# Editing a nanobody against a SWIM-type domain protein

The target was a SWIM-type domain-containing protein from Desulfobacterales.

Target sequence: MTLSDNPFKELTWVDLMLWTNKRTVAAGKTFFQTKKVRQLAMTRTGGILAWVDAEEPFATRVEYNEGDLIAECTCQPLGNACIHAIAVIIEYIAHLKKQLDVPVAPPNDERFYLL

Starting nanobody, numbered sequentially along the chain: EVQLVESGGGLVQAGDSLRLSCTASGRTDSIKPMAWFRQAPGKEREFVSVINVASGETDYADSVRGRFSISADSAKNTVYLQMNSLKPEDTAVYYCAVMVRFYGHYWYRPEKYDHWGQGTQVTVSS

The predicted pose of the binder on its target:
């Protein structure tokens, strides 16, 4: 763990499917491919935060807590994670592969209040 | 609390098949990853297979892929490991384990599993 600063880098398609299911992963991939993820940011605890544009914009946050993936979204999902959480994870991994910086959200980011 | 009981182990010849069962009791509605691990004498516990019981998604260690098959019967709270084309190197104590919370990339690591069965011995003679 100390040799990897970013546990999201190690996530695989199998991990995401085991976390949720094939349908949710496929739908999240579509949201990523159609560029529905906006304003990607890091949280101070090492998580990620974004808007995801669907029937309305959803605030979506994903955290790693001691290896456990925890997703929150204003769509109020019933399972482990929604398609929006998958889309945000894919977007972040894409940023990492392209070596693009992801800014840290300020403490007063409105998405924190919505979640 | 979740309790796990394995069964179905035994002594078989190389090339034979064997089916292991793992029956869960207690709070089984929150169990998502259930896995099989094995431990040969003098070796560390190694990952064999995993199933997300709710979705049916599975994965396997490369050493058993194509020979072993994991499945679940949710009505009986039971997970099965069908082991075909057994080899002497498959000899081990087989353990089932459950993960109450999913740890992402670490689902193949034994230290991430919360509850374990007592194990069942599988011996494959040449």
């Amino acid at each position: 763990m100390t040799l990897s600063d970013n546990p999201f880098k190690e996530l695989t398609w199998v991990d995401l499917m085991l976390w949720t299911n094939k349908r949710t992963v496929a739908a999240g991939k579509t949201f990523f491919q159609t560029k529905k993820v906006r304003q990607l940011a890091m949280t101070r605890t090492g998580g990620i935060l974004a808007w995801v544009d669907a029937e309305e914009p959803f605030a979506t946050r994903v955290e790693y807590n001691e290896g456990d993936l925890i997703a929150e979204c204003t769509c109020q999902p019933l399972g482990n994670a929604c398609i929006h959480a998958i889309a945000v994870i894919i977007e972040y991994i894409a940023h990492l592969k392209k070596q693009l910086d992801v800014p840290v959200a300020p403490p007063n980011d409105e998405r924190f209040y919505l979640l | 609390e979740v309790q796990l009981v394995e069964s179905g182990g035994g002594l078989v010849q190389a090339g034979d098949s064997l089916r292991l069962s793992c029956t869960a009791s207690g709070r089984t509605d929150s169990i998502k990853p259930m896995a099989w691990f094995r431990q040969a004498p003098g070796k560390e516990r190694e990952f064999v297979s995993v199933i997300n019981v709710a979705s049916g998604e599975t994965d396997y260690a490369d050493s058993v892929r194509g020979r072993f098959s994991i499945s679940a019967d949710s009505a009986k709270n039971t997970v099965y490991l069908q082991m075909n084309s057994l080899k002497p190197e498959d000899t081990a104590v087989y353990y089932c384990a459950v993960m109450v919370r999913f740890y992402g990339h670490y689902w193949y690591r034994p230290e991430k599993y919360d509850h374990w069965g007592q194990g069942t011995q599988v011996t494959v003679s040449s």

All structures and binding outcomes here were predicted by computation, and none came from an experiment.

## 1. Positions 50, 101 and 103

Changing valine 50 to isoleucine in CDR2, with arginine 101 to asparagine and tyrosine 103 to phenylalanine in CDR3, gave weaker predicted binding than the starting nanobody, the initial reference. Val50 had touched target Leu18, Tyr103 had rested on target Gly67 and Asp68, and Arg101 had formed a salt bridge with that aspartate. The variant could not be placed reliably, so the lost charge pair was only a plausible cause.

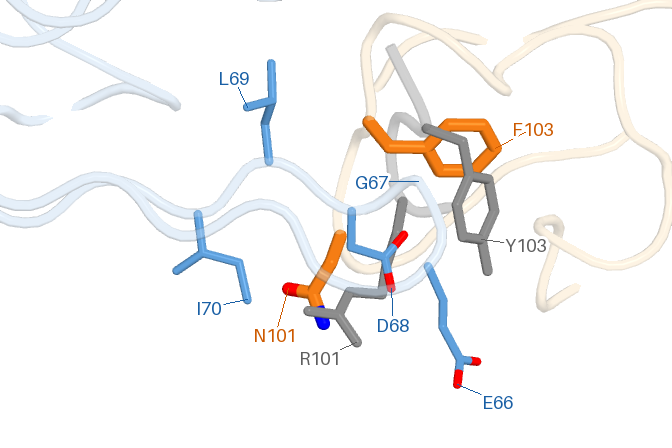
Tyrosine 103 to phenylalanine and arginine 101 to asparagine near target Gly67 and Asp68, with old side chains gray, new ones orange and target residues blue. Dashes in these pictures mark polar contacts in a single prediction; only those that persist from model to model count as bonds in the text.

## 2. Positions 52 and 59

Two CDR2 edits, asparagine 52 to tryptophan and aspartate 59 to glutamate, came out behind in the prediction. In the reference, Asn52 hydrogen-bonded to the backbone of target Leu18, and Asp59 lay against target Val14. A bulky indole may not have fitted where the small amide sat, although no dependable complex emerged to show this.

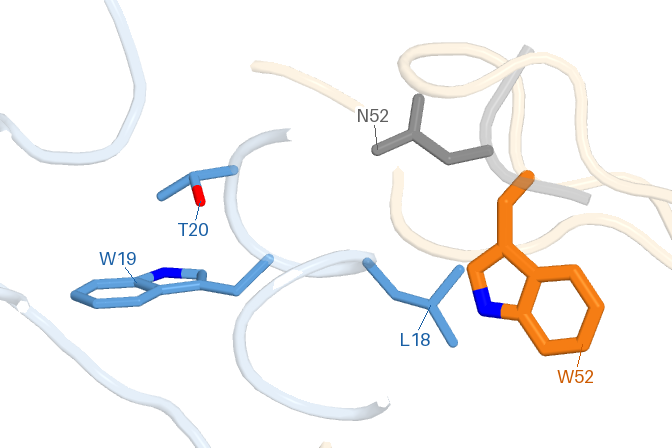
Asparagine 52 to tryptophan beside target Leu18, Trp19 and Thr20.

## 3. Positions 57 and 102

With glutamate 57 to glycine in CDR2 and phenylalanine 102 to leucine in CDR3, the nanobody was predicted to bind worse. Glu57 had covered target Met17, Leu18 and Lys22, and Phe102 had met target Leu18 and Trp19. The new binding geometry was uncertain, but both smaller residues probably buried less of this largely hydrophobic patch.

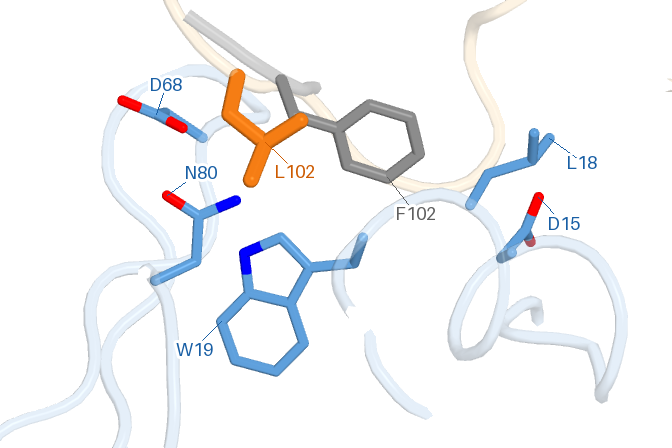
Phenylalanine 102 to leucine, overlaid on the reference pose, near target Leu18 and Trp19.

## 4. Positions 58, 102 and 103

Threonine 58 to asparagine in CDR2, combined with phenylalanine 102 to alanine and tyrosine 103 to threonine, was predicted to be deleterious. Thr58 had only grazed target Leu18, so removing two aromatic rings from the interface seemed the likelier cause. No trustworthy pose was available to check that.

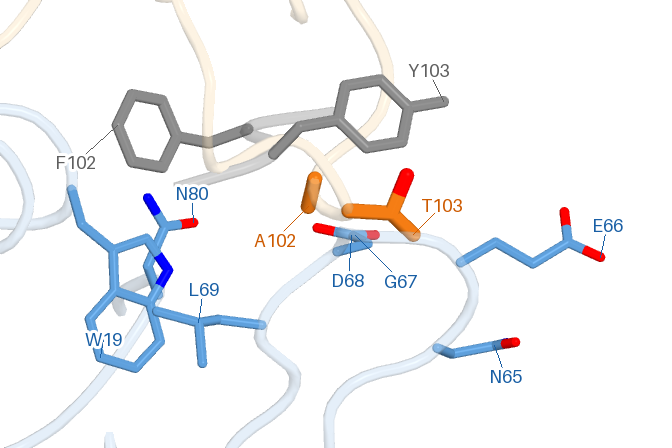
Phenylalanine 102 to alanine and tyrosine 103 to threonine, overlaid on the reference pose, near target Trp19, Gly67 and Asp68.

## 5. Positions 101, 104 and 106

Three CDR3 edits, arginine 101 to glycine, glycine 104 to arginine and tyrosine 106 to lysine, weakened predicted binding. They removed the salt bridge to target Asp68 and a ring lying on target Gly67, and put a long side chain where glycine had skimmed target Leu11, Asp15, Tyr64 and Gly67. With the pose unresolved, any of these could have been responsible.

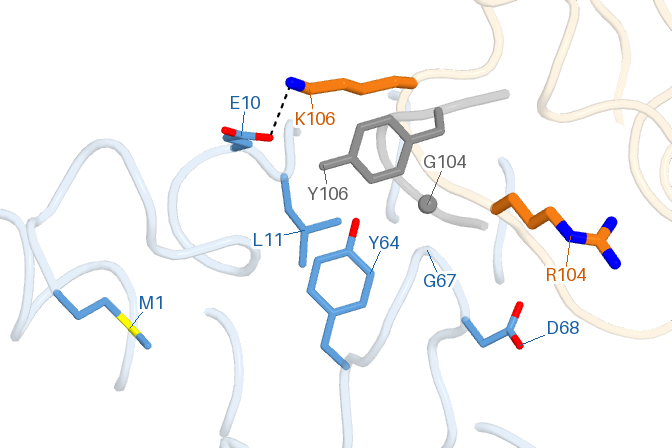
Tyrosine 106 to lysine and glycine 104 to arginine near target Leu11, Tyr64 and Gly67.

## 6. Positions 104 and 105

Glycine 104 to alanine and histidine 105 to arginine, both in CDR3, came out ahead in the prediction, and this variant became the reference. Ala104 settled against target Asp15 and Leu69 and made a main-chain hydrogen bond with target Gly67. His105 had hydrogen-bonded to target Asp15 and the Glu10 backbone, whereas Arg105 also formed salt bridges with both and touched target Leu11. The methyl filling a small gap, the positive charge between two acids, or both may have helped.

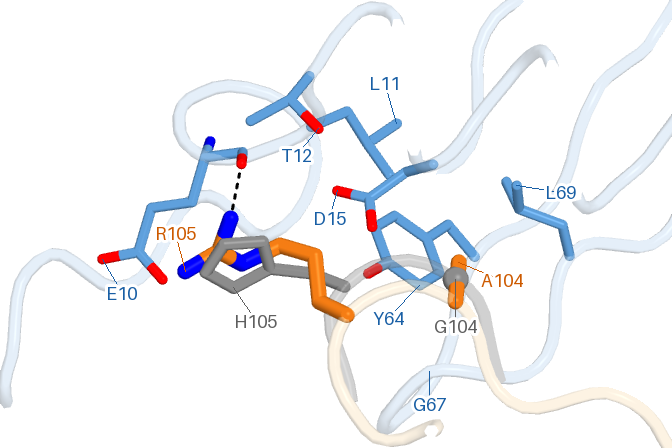
Histidine 105 to arginine and glycine 104 to alanine among target Glu10, Asp15, Gly67 and Leu69.

## 7. Positions 55 and 101

After serine 55 to tyrosine in CDR2 and arginine 101 to lysine, predicted binding was far weaker. Ser55 had hydrogen-bonded to the backbone of target Thr20, a close approach that tyrosine might not reproduce. Lysine kept the charge that had paired with target Asp68 but lacked arginine's forked end. Both explanations stayed tentative because the variant had no convincing placement.

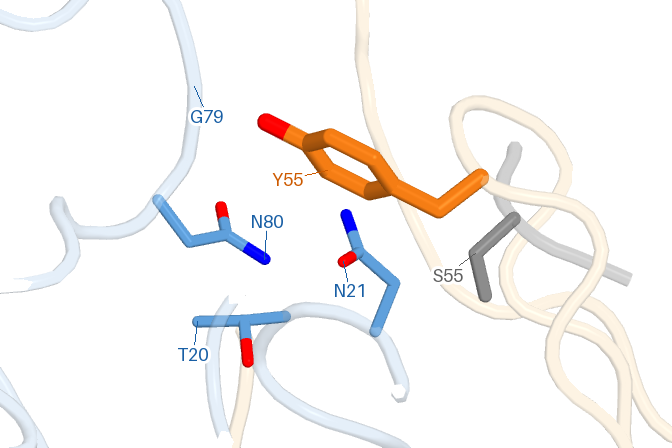
Serine 55 to tyrosine near target Thr20, Asn21 and Asn80.

## 8. Positions 32, 57 and 58

A variant carrying lysine 32 to phenylalanine in CDR1, with glutamate 57 to aspartate and threonine 58 to serine in CDR2, was predicted to bind better and replaced the reference. Lys32 had scarcely reached target Asn80, while Phe32 lay against both it and target Trp19. Asp57 kept the hydrogen bond to the target's Lys22 backbone but gave up contact with Leu18 and Asn21, and Ser58 stayed peripheral. The added aromatic contact was a reasonable explanation, though it was not tested alone.

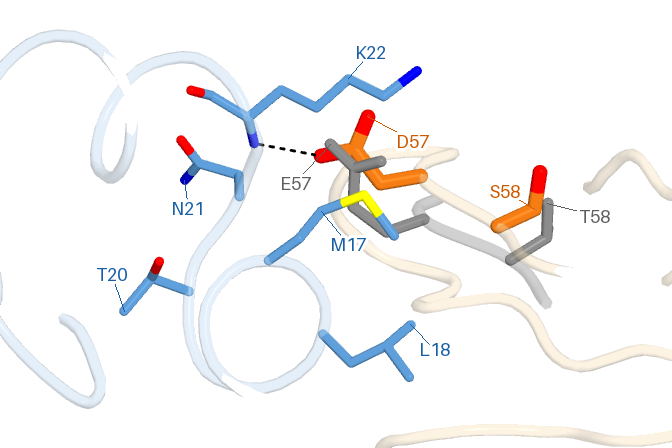
Glutamate 57 to aspartate and threonine 58 to serine beside target Met17, Leu18 and Lys22.

## 9. Positions 52 and 102

Asparagine 52 to proline with phenylalanine 102 to alanine was predicted to be strongly deleterious. Proline could not donate the hydrogen bonds Asn52 had made to the target backbone at Leu18 and Thr20, and alanine lacked the ring that had covered target Asp15, Leu18 and Trp19. Either loss might have explained why no reliable complex was found.

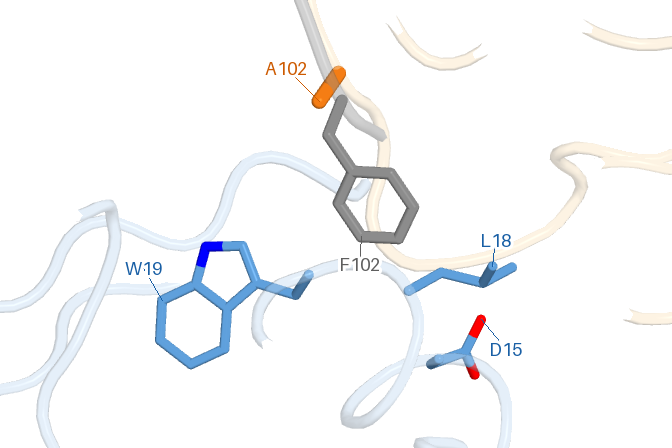
Phenylalanine 102 to alanine, overlaid on the reference pose, near target Asp15, Leu18 and Trp19.

## 10. Positions 32 and 105

Phenylalanine 32 to histidine and arginine 105 to tyrosine left the variant far behind in the prediction. His32 lost steady contact with target Trp19 and Asn80. Tyr105 reached target Pro7, Leu11, Tyr64 and Leu69, but the salt bridge to target Glu10 and the hydrogen bond to target Asp15 disappeared. The new packing apparently did not make up for these losses.

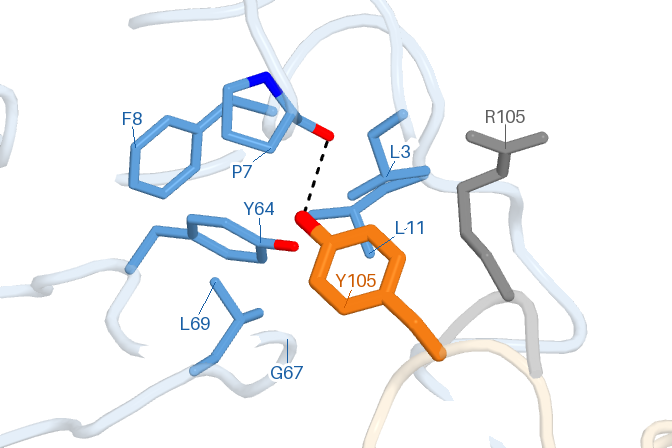
Arginine 105 to tyrosine among target Pro7, Leu11, Tyr64 and Leu69.

## 11. Position 33

The single CDR1 edit proline 33 to leucine made predicted binding far stronger and was carried into the reference. Pro33 had made no consistent contact, whereas Leu33 reached target Leu18, joining binder Val50, Phe102 and Trp107 around it. Fuller burial of that leucine probably outweighed the loss of Asn52's bond to target Thr20 and Tyr106's contact with target Glu66. Releasing proline's backbone constraint may also have mattered.

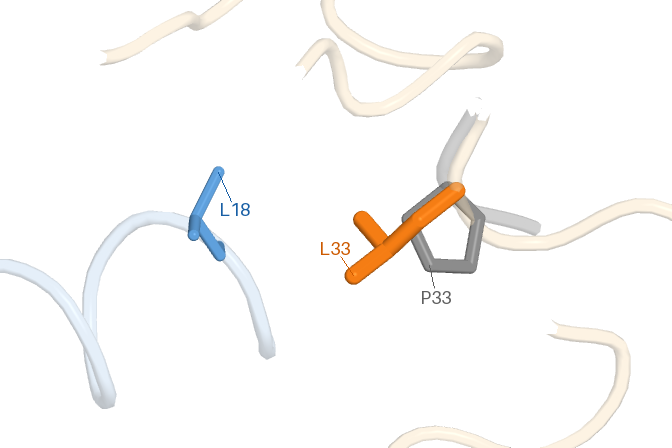
Proline 33 to leucine beside target Leu18.

## 12. Positions 32 and 33

Phenylalanine 32 to tyrosine together with leucine 33 to phenylalanine was predicted to be deleterious. Tyr32 hydrogen-bonded to target Asn80 but no longer rested on target Trp19, while Phe33 still touched target Leu18. The cost may have come from the lost aromatic contact or from a poorer fit of the rigid ring at 33.

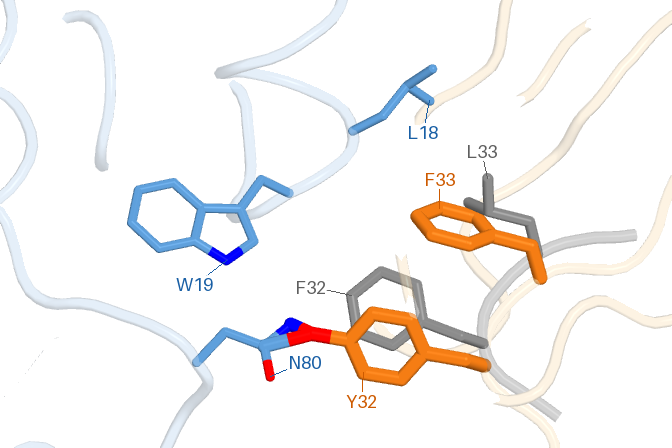
Phenylalanine 32 to tyrosine and leucine 33 to phenylalanine near target Leu18, Trp19 and Asn80.

## 13. Positions 32, 104 and 107

With two reversions, phenylalanine 32 to lysine and alanine 104 to glycine, plus tryptophan 107 to tyrosine in CDR3, the nanobody was predicted to bind much worse. Lys32 and Gly104 only brushed the target. Tyr107 stayed on target Val14 and Leu18 but lacked tryptophan's hydrogen bond to target Asp15, and Arg101 lost its salt bridge. Several losses probably added up.

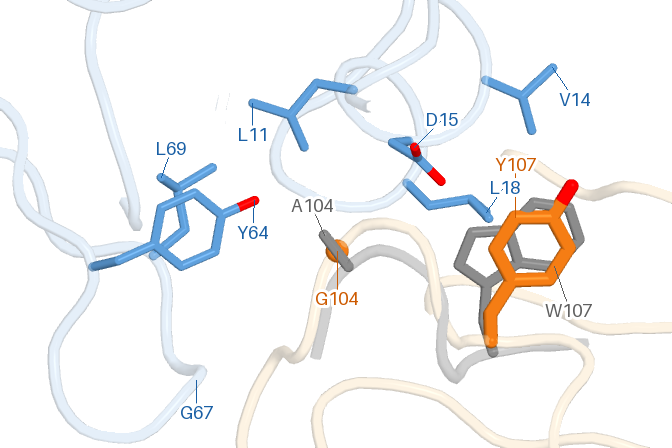
Alanine 104 to glycine and tryptophan 107 to tyrosine near target Val14, Asp15 and Leu18.

## 14. Position 104

Alanine 104 to isoleucine, made alone, came out behind in the prediction. Ile104 kept alanine's contacts and added packing against target Leu11, Gly67 and Leu69. However, its neighbours Phe102 and Tyr103 lost contact with target Asp15 and Asp68, respectively, suggesting that the branched side chain displaced the surrounding loop.

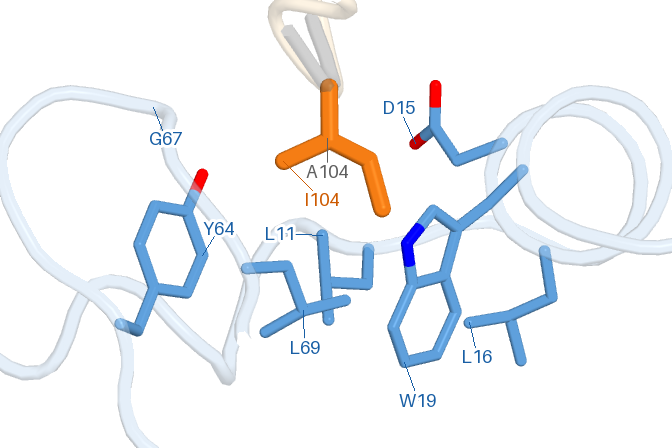
Alanine 104 to isoleucine among target Leu11, Asp15, Tyr64 and Leu69.

## 15. Positions 32 and 57

For phenylalanine 32 to glutamine with aspartate 57 to leucine, predicted binding was much weaker. Gln32 hydrogen-bonded to target Asn80 but did not engage target Trp19. Leu57 lay on target Met17 and Leu18 without the bond to the target's Lys22 backbone, and binder Val50 came off Leu18. Each edit seemed to trade away chemistry suited to its site.

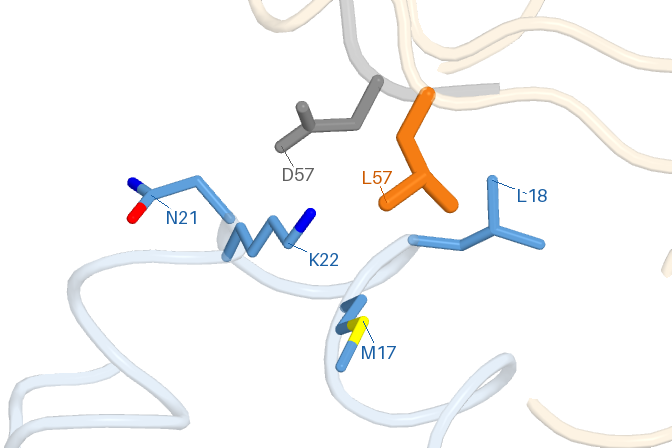
Aspartate 57 to leucine beside target Met17, Leu18 and Lys22.

## The final design and what the predictions favored

Variant 11 was the best overall and was predicted to bind far better than the start. Its retained edits gave it Phe32, Leu33, Asp57, Ser58, Ala104 and Arg105, and its interface was modelled with confidence.

Final sequence: EVQLVESGGGLVQAGDSLRLSCTASGRTDSIFLMAWFRQAPGKEREFVSVINVASGDSDYADSVRGRFSISADSAKNTVYLQMNSLKPEDTAVYYCAVMVRFYARYWYRPEKYDHWGQGTQVTVSS

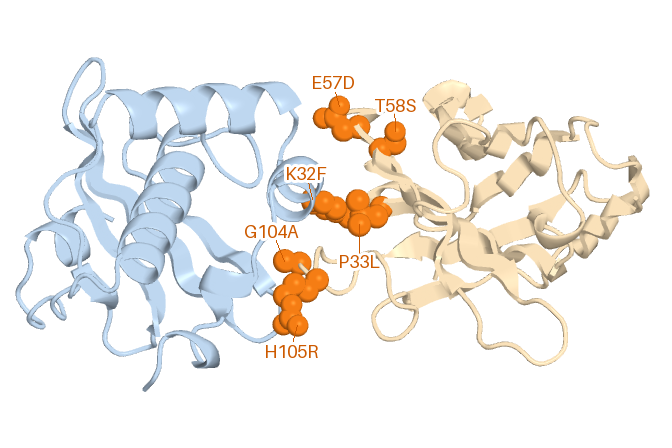
The whole final complex, with the target pale blue, the binder pale orange and side chains that differ from the start as orange spheres.

The predictions favored hydrophobic cover for the target helix bearing Val14, Leu18 and Trp19, supplied by binder Phe32, Leu33, Val50, Phe102 and Trp107. Leucine at 33 had the clearest support, as the only gain isolated by a single edit.

Around that core, the favored designs had short polar side chains at 52 and 57 bonding to the target backbone, tyrosines at 103 and 106 against target Gly67, and a small alanine at 104. Arginines at 101 and 105 faced the target's acidic residues, although only Arg101 held a salt bridge, to Asp68, in the final model.

The predictions argued against extra bulk at 104. On evidence from combined edits only, they also disfavored more polar residues at 32, smaller ones at 102, and replacing Asn52 or Arg101.